# Fitting a nanobody to a bacterial nucleotidyltransferase domain

How does a binder cover a nonpolar patch without stranding the polar groups around it? This site, on a bacterial nucleotidyltransferase domain-containing protein, mixes leucines and valines with charged side chains and exposed backbone. Burying the nonpolar surface releases water, but each polar group buried along with it needs a new partner.

Target sequence: MNRQDAKSAKKKISKRTPAVREARAIYTAPRSFPWMPITDEKIQQAAQKIANAAHPEKIILFGSFAYGTPTPDSDVDFFVVMKSRKLIRKRMMDLSDILDPRPFPVDIITRTPAELTHRLEIGDCFFKEIVNKGKVLYERRTS

Starting nanobody: DVQLQASGGGSVQAGGSLRLSCVASQNIEDINVLGWYRQVPGSQRERVALIAQNYKHYAGSVEGRFTISRDNAKNSIYLQMNNLKPEDSAVYYCRAKKDGVYWGQGTQVTVSS

Predicted complex (target, then binder):
């Protein structure tokens, strides 16, 4: 699985303190984007936006921001457990649209409870890691 | 290999409660996915509940009445069964999924009306 480890900093578009008068220090494009730093608070706010619009059962943070070492090129990885009768591609498009415009690079995957439980029962290593090591950002309360 | 020892079955009147226990021979933090299944003679085993660190799932027929839990310090999972019904009568098995599938021996639950 390879998506975008090659896209390095090509932007000076991130605006750091524009009042700084550094004569020549800034010709190298640092890995500093408008969304950096990606803090736990910003991640939680994005999860809450998904929760408010999609009403999922659970949102779990996984990948480098949950149990790895994130780099400036890392996406924030969300796993959304929600009931749905739509095809998975439509579900993923709907979830992506909720965060548009994106506050930072994000990757969203989704499964219904039935789909997820099946993957866990057969020992799917990807989903096992998410539900055992991931950080729960949202869980629906019983009404 | 993971060895699982289930216990806590017995006979109870409808509306009663039982608590099943399953002790693993290995640290259950390393097992990752455990569950309770049940079987009535002549039928396939059916999943009753599944547990991972941050996720639980219940069969619809037991949701709201049964609670799965884990205690890592005791290498155990539990099934608290409340408001038992005659249709809950079965042999209950615990299951671990790690590098393979491992089953405990069964413990009989009998619910009389």
């Amino acid at each position: 699985m390879n998506r975008q480890d090659a896209k390095s900093a090509k932007k000076k578009i991130s605006k750091r303190t524009p009042a700084v008068r550094e004569a020549r220090a800034i010709y190298t494009a640092p890995r500093s984007f408008p969304w950096m730093p990606i803090t736990d608070e910003k991640i939680q706010q994005a999860a809450q936006k998904i929760a408010n619009a999609a009403h999922p059962e659970k949102i779990i943070l996984f990948g480098s921001f949950a149990y790895g070492t994130p780099t400036p090129d890392s996406d924030v990885d969300f796993f959304v457990v929600m009931k749905s009768r739509k095809l998975i591609r439509k579900r993923m498009m709907d979830l992506s649209d909720i965060l548009d415009p994106r506050p930072f690079p994000v990757d969203i995957i989704t499964r219904t409870p039935a789909e997820l439980t099946h993957r866990l029962e057969i020992g799917d290593c990807f989903f096992k890691e998410i539900v055992n090591k991931g950080k729960v950002l949202y869980e629906r309360r019983t009404s | 290999d993971v060895q699982l020892q289930a216990s806590g079955g017995g006979s109870v009147q409808a509306g009663g409660s039982l608590r099943l226990s399953c002790v693993a021979s290995q640290n259950i933090e390393d097992i990752n996915v455990l569950g309770w299944y049940r079987q009535v003679p002549g039928s396939q085993r059916e999943r009753v509940a599944l547990i991972a660190q941050n996720y639980k799932h219940y069969a619809g027929s037991v949701e709201g009445r049964f609670t799965i839990s884990r205690d890592n310090a005791k290498n155990s999972i539990y099934l608290q069964m409340n408001n038992l019904k005659p249709e809950d009568s079965a042999v209950y098995y615990c299951r671990a999924k790690k590098d393979g599938v491992y089953w405990g021996q069964g413990t009989q639950v009998t619910v009389s009306s």

The structures and effects on binding all come from computation, so they are presumably sensible estimates, but none is a measurement. Numbering runs sequentially along each chain and follows no antibody scheme.

At the start, the binder's CDR2 loop lies across target L116, L120 and V131. Framework residues Y37 and R47 meet target E121 through a hydrogen bond and a salt bridge, respectively. CDR1 rests against target K128 and N132, while CDR3 reaches target E121 and G123. Each trial is compared with the parent, the best design so far.

## Trial 1: N32->T

What happens when N32->T puts a shorter, branched side chain in CDR1?

Result: The edit is predicted to be beneficial, and T32 is carried forward. The asparagine rests against target N132, whereas threonine only grazes it. These contacts do not explain the gain.

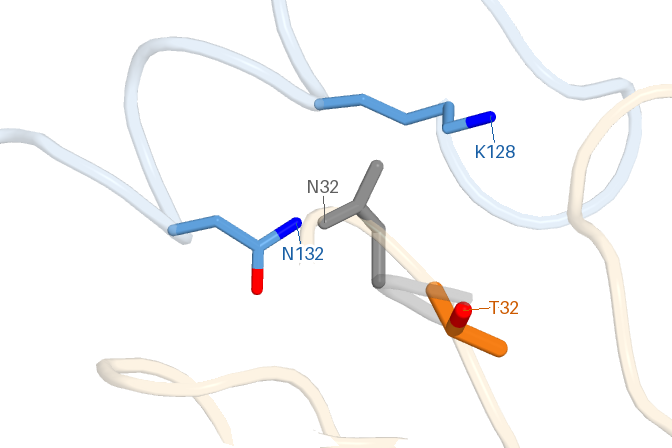
N32->T beside target K128 and N132, with the old side chain gray, the new one orange and target residues blue. Only one of the repeated predictions is pictured each time, with dashes for its possible hydrogen bonds; the description keeps to bonds found in a majority of the models.

## Trial 2: N54->L

How does CDR2 respond to N54->L, which trades an amide for a hydrocarbon of similar size?

Result: On this parent, the edit is predicted to be strongly deleterious and is dropped. Binder N54 hydrogen-bonds to the backbone of target V131 and G134, lies against V131 and V136, and uses its own backbone to engage target K58 and V131. Leucine has no side-chain hydrogen bonds to offer, but the variant cannot be placed reliably on the target, so the cause is uncertain.

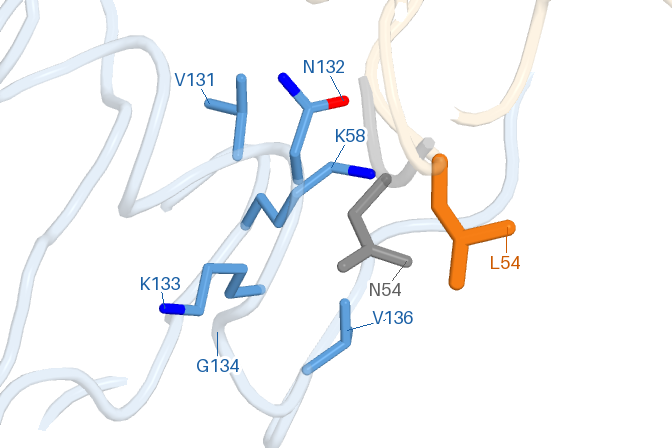
N54->L laid onto the parent's pose, near target K58, V131, G134 and V136.

## Trial 3: I31->K and R95->Y

Suppose I31->K adds a positive charge to CDR1 while R95->Y removes one from CDR3. What follows?

Result: The pair is predicted to be strongly deleterious, so the parent stands. Binder I31 only brushes target K128 and N132, and R95 hydrogen-bonds to the backbone of target E121. The variant has no dependable bound structure, and neither edit can be singled out.

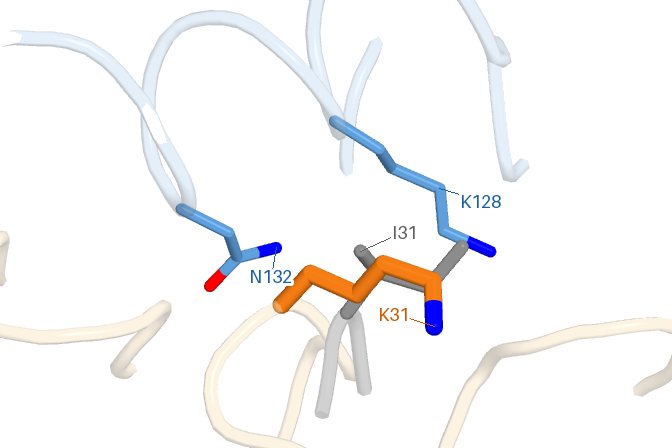
I31->K laid onto the parent's pose, with target K128 and N132.

## Trial 4: D30->E

Does it matter if D30->E lengthens an acidic side chain in CDR1?

Result: This edit is predicted to be neutral and is not kept. Aspartate skims target N132, and glutamate finds no lasting partner, as suits a peripheral position. Binder Y37 also loses its packing against target E121, with no evident cost.

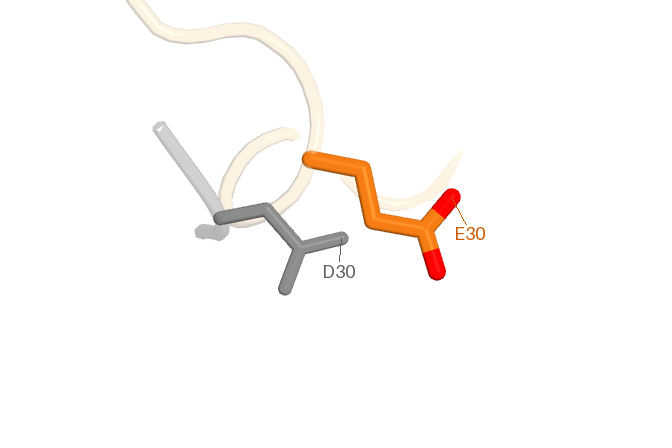
D30->E, with no target residue close enough to be drawn.

## Trial 5: K97->N

What does K97->N, from a long cation to a short amide, do in CDR3?

Result: It is predicted to be beneficial, and N97 joins the parent. Lysine leans on target G123, whereas asparagine hydrogen-bonds to target K128 and the backbone of E121. Those bonds, and perhaps the removal of a positive charge near K128, seem to outweigh a lost contact between binder L50 and target T117.

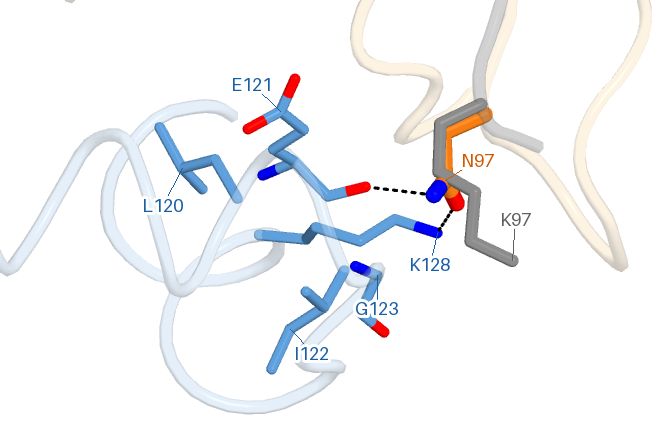
K97->N among target E121, G123 and K128.

## Trial 6: H57->L

What if H57->L makes this CDR2 position nonpolar?

Result: The change is predicted to be strongly deleterious, and H57 stays. Histidine sits against target P113 and T117 and, in this parent, hydrogen-bonds to T117. The variant yields no trustworthy complex. One plausible reason is that leucine leaves the threonine hydroxyl without a partner.

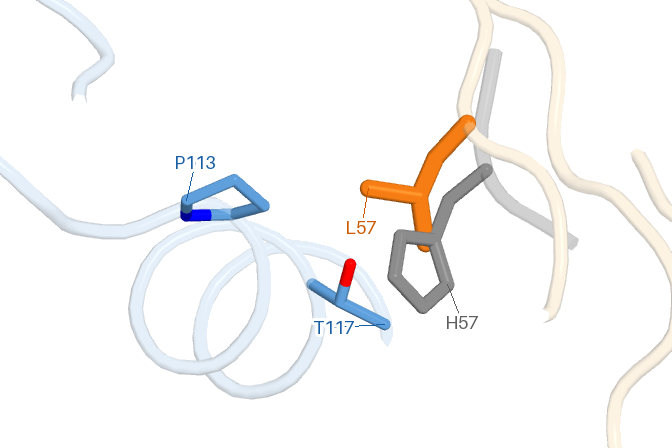
H57->L next to target P113 and T117.

## Trial 7: Q53->N

Q53->N keeps an amide in CDR2 but shortens its reach. How does the design fare?

Result: Shortening is predicted to be deleterious, so Q53 remains. Both residues touch target N132, but the hydrogen bond from the binder's backbone to N132 gives way to a bond with the backbone of target V131. Nearby, binder A52 loses its packing and N54 its hydrogen bonds with V131, although Y55 gains contact with target T117. The cost probably comes from unsettling the neighbors in the loop.

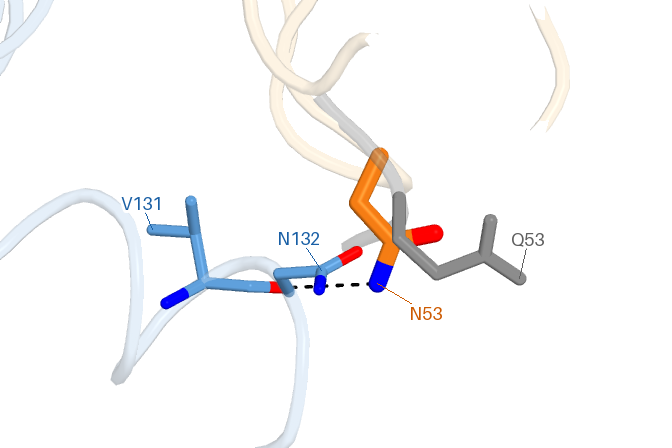
Q53->N with target V131 and N132.

## Trial 8: L50->I

Does the interface notice when L50->I moves a side-chain branch in CDR2?

Result: The edit is predicted to be deleterious and is set aside. Leucine contacts target L120 and E121, while isoleucine contacts T117 and L120. Since both are nonpolar and equal in size, shape and the lost E121 contact are the likely explanation.

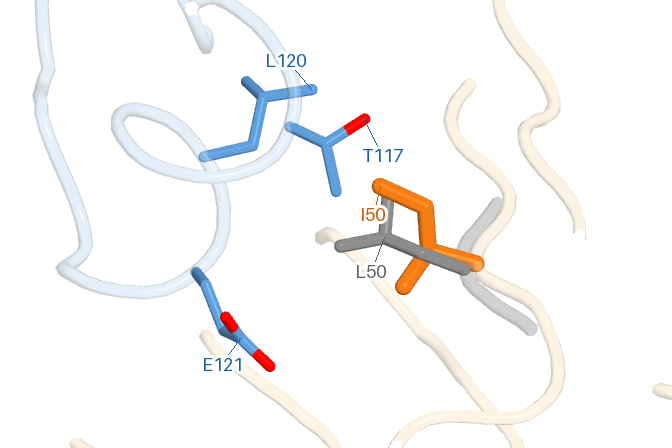
L50->I facing target T117, L120 and E121.

## Trial 9: R95->N

What comes of R95->N, which makes this CDR3 residue short and uncharged?

Result: The swap is predicted to be neutral, leaving the parent unchanged. The hydrogen bond to the backbone of target E121 disappears, asparagine makes no persistent contact, and binder R47 stops packing against E121. Apparently this hydrogen bond contributes little, perhaps because water can replace it.

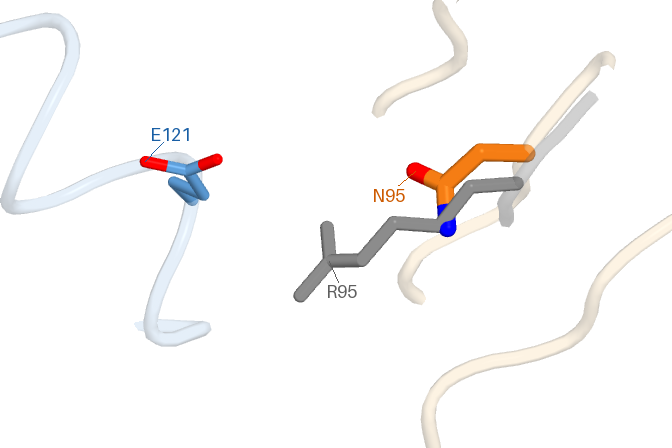
R95->N near target E121.

## Trial 10: Y55->T and R95->P

How do Y55->T in CDR2 and R95->P in CDR3 act together?

Result: Together they are predicted to be strongly deleterious, and both are discarded. Binder Y55 covers target L116, L120 and V131 while hydrogen-bonding to T117 and the backbone of P113. No reliable arrangement emerges for the variant. Threonine is probably too short for that job, and proline could distort the base of CDR3, but the trial cannot separate these effects.

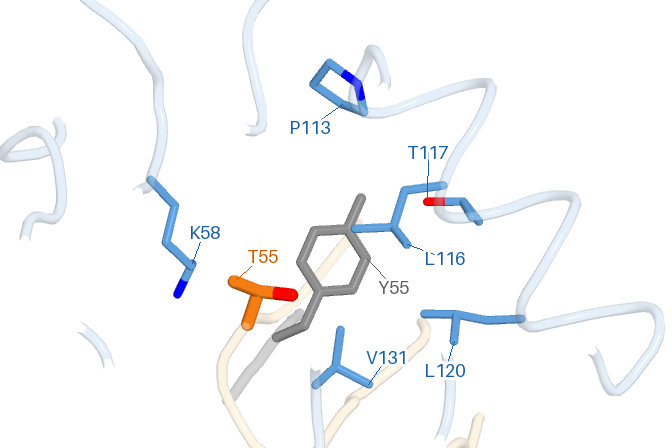
Y55->T laid onto the parent's pose, among target P113, L116, T117, L120 and V131.

## Trial 11: N54->S

What happens when N54->S puts a smaller polar group in CDR2?

Result: Serine is predicted to be deleterious and is not adopted. It preserves the hydrogen bonds to target K58 and V131 but loses the bond to G134 and the contact with V136. This suggests that reaching those target residues matters.

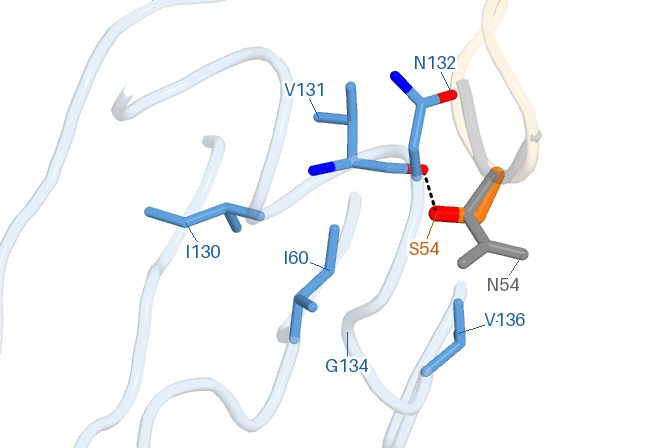
N54->S near target I60, V131, G134 and V136.

## Trial 12: I31->N and T32->W

In CDR1, I31->N adds polarity and T32->W adds bulk. What is the net effect?

Result: The combination is predicted to be neutral, and neither edit is retained. In this parent, I31 lies against target N132 and K133, whereas N31 only skirts target K128 and N132. Binder T32 grazes N132, and tryptophan holds no stable contact. Binder L50 and Y55 both gain packing against target T117, which may offset the losses.

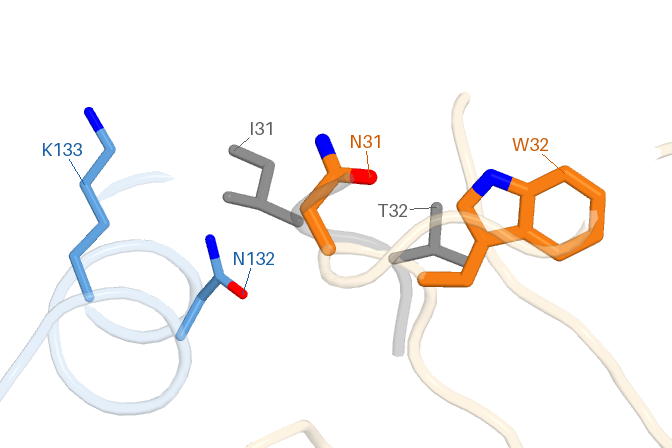
I31->N and T32->W beside target N132 and K133.

## Trial 13: N54->L and H57->S

What should we expect when N54->L comes with H57->S in the same CDR2 loop?

Result: The pair is predicted to be beneficial, and both edits enter the parent. Binder L54 keeps the main-chain hydrogen bonds to target K58 and V131. It gives up the amide's bonds but nestles against target I60, V131, G134 and V136, a largely nonpolar surface. Binder S57 lets go of target P113 while still touching and hydrogen-bonding to T117.

Recall that N54->L alone is predicted to be strongly deleterious in trial 2. The smaller serine may let the loop seat the leucine, but the parent has also acquired N97 since then, and H57->S is never tested alone. The credit therefore belongs to the pair in this setting.

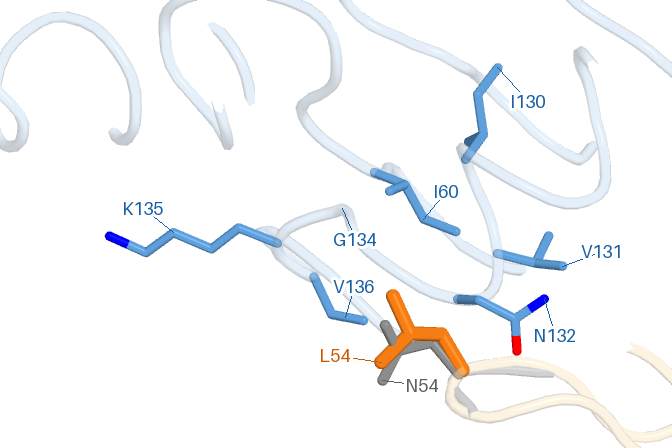
N54->L among target I60, V131, G134 and V136.

## Trial 14: L50->F

How does the site respond to the aromatic ring that L50->F brings?

Result: Phenylalanine is predicted to be strongly deleterious, so L50 stays. The ring contacts target L120 and E121 just as leucine does, but binder Y37 loses its packing against E121. Crowding is a reasonable guess, though trial 4 loses that same contact harmlessly, so the contacts do not explain the size of the drop.

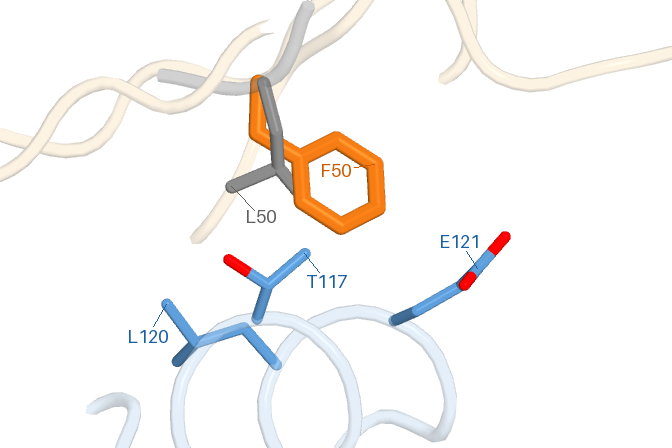
L50->F facing target T117, L120 and E121.

## Trial 15: L54->T

What does L54->T do by introducing a short, branched alcohol?

Result: The edit is predicted to be strongly deleterious, and the parent keeps L54. Threonine retains the main-chain bonds and the contacts with target V131 and V136, and adds a hydrogen bond to the V131 backbone. The backbone of binder I31 also gains a bond to target N132. However, packing against target I60 and G134 is lost, which suggests that filling this space is worth more here than the added bonds.

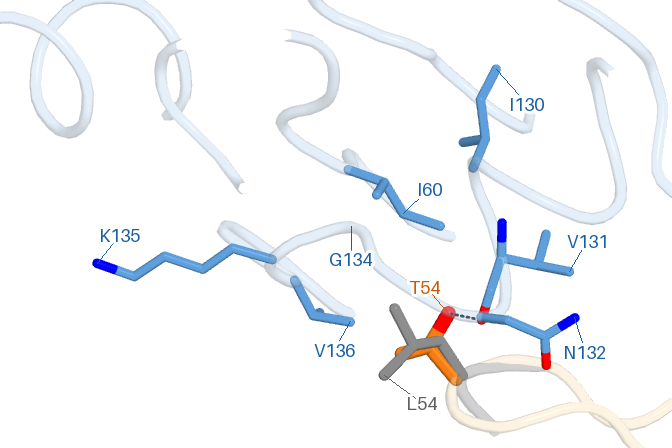
L54->T near target I60, V131, G134 and V136.

## Trial 16: L50->K

What if L50->K places a positive charge beside target E121?

Result: Lysine is predicted to be strongly deleterious and is rejected. Leucine rests on target L120 and E121, while the variant settles into no credible complex. Burying a charge against L120 is probably costly, and E121 already has a partner in binder R47.

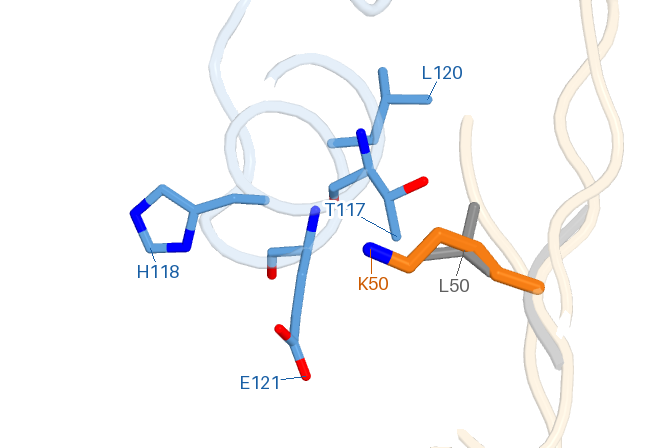
L50->K laid onto the parent's pose, with target T117, H118, L120 and E121.

## What this target asks of a binder

The best design comes from trial 13 and carries N32->T, N54->L, H57->S and K97->N. It is predicted to be far better than the start, with a well-defined modelled interface.

Final sequence: DVQLQASGGGSVQAGGSLRLSCVASQNIEDITVLGWYRQVPGSQRERVALIAQLYKSYAGSVEGRFTISRDNAKNSIYLQMNNLKPEDSAVYYCRANKDGVYWGQGTQVTVSS

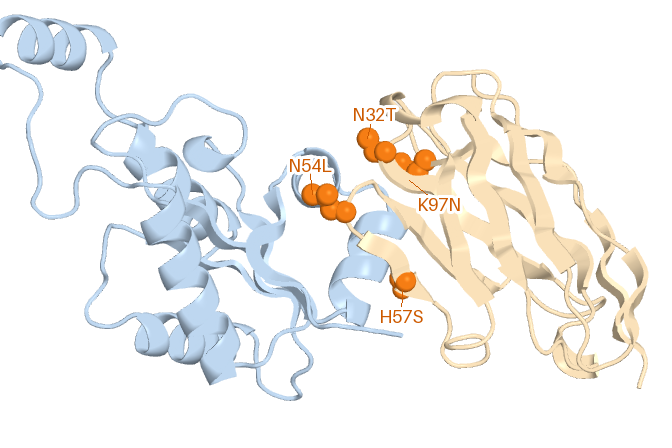
The whole final complex, with the target pale blue, the binder pale orange and side chains that differ from the start as orange spheres.

The predictions favor an interface carried by CDR2. At binder position 50 they prefer leucine against target L120 and E121, over isoleucine, phenylalanine or lysine. Q53 suits target N132 better than a shorter amide does, and Y55 spans the nonpolar patch while bonding to its rim, though it is never edited alone. Position 54 does best when it reaches target G134 and V136, which argues against serine or threonine. Leucine is favored there only in the design that also has S57 and N97. Position 57 appears to need a hydrogen-bonding partner for target T117, which leucine cannot supply.

Around this core, the favored design keeps the untested Y37 and R47 on target E121, and its small polar residues T32 and N97 both hydrogen-bond to target K128. Binder positions 30, 31 and 95 tolerate some edits without gain, although the pairs containing R95->Y or R95->P are best avoided. Overall, the predictions favor closely fitted nonpolar side chains at the center and compact polar ones at the rim, each judged together with its neighbors.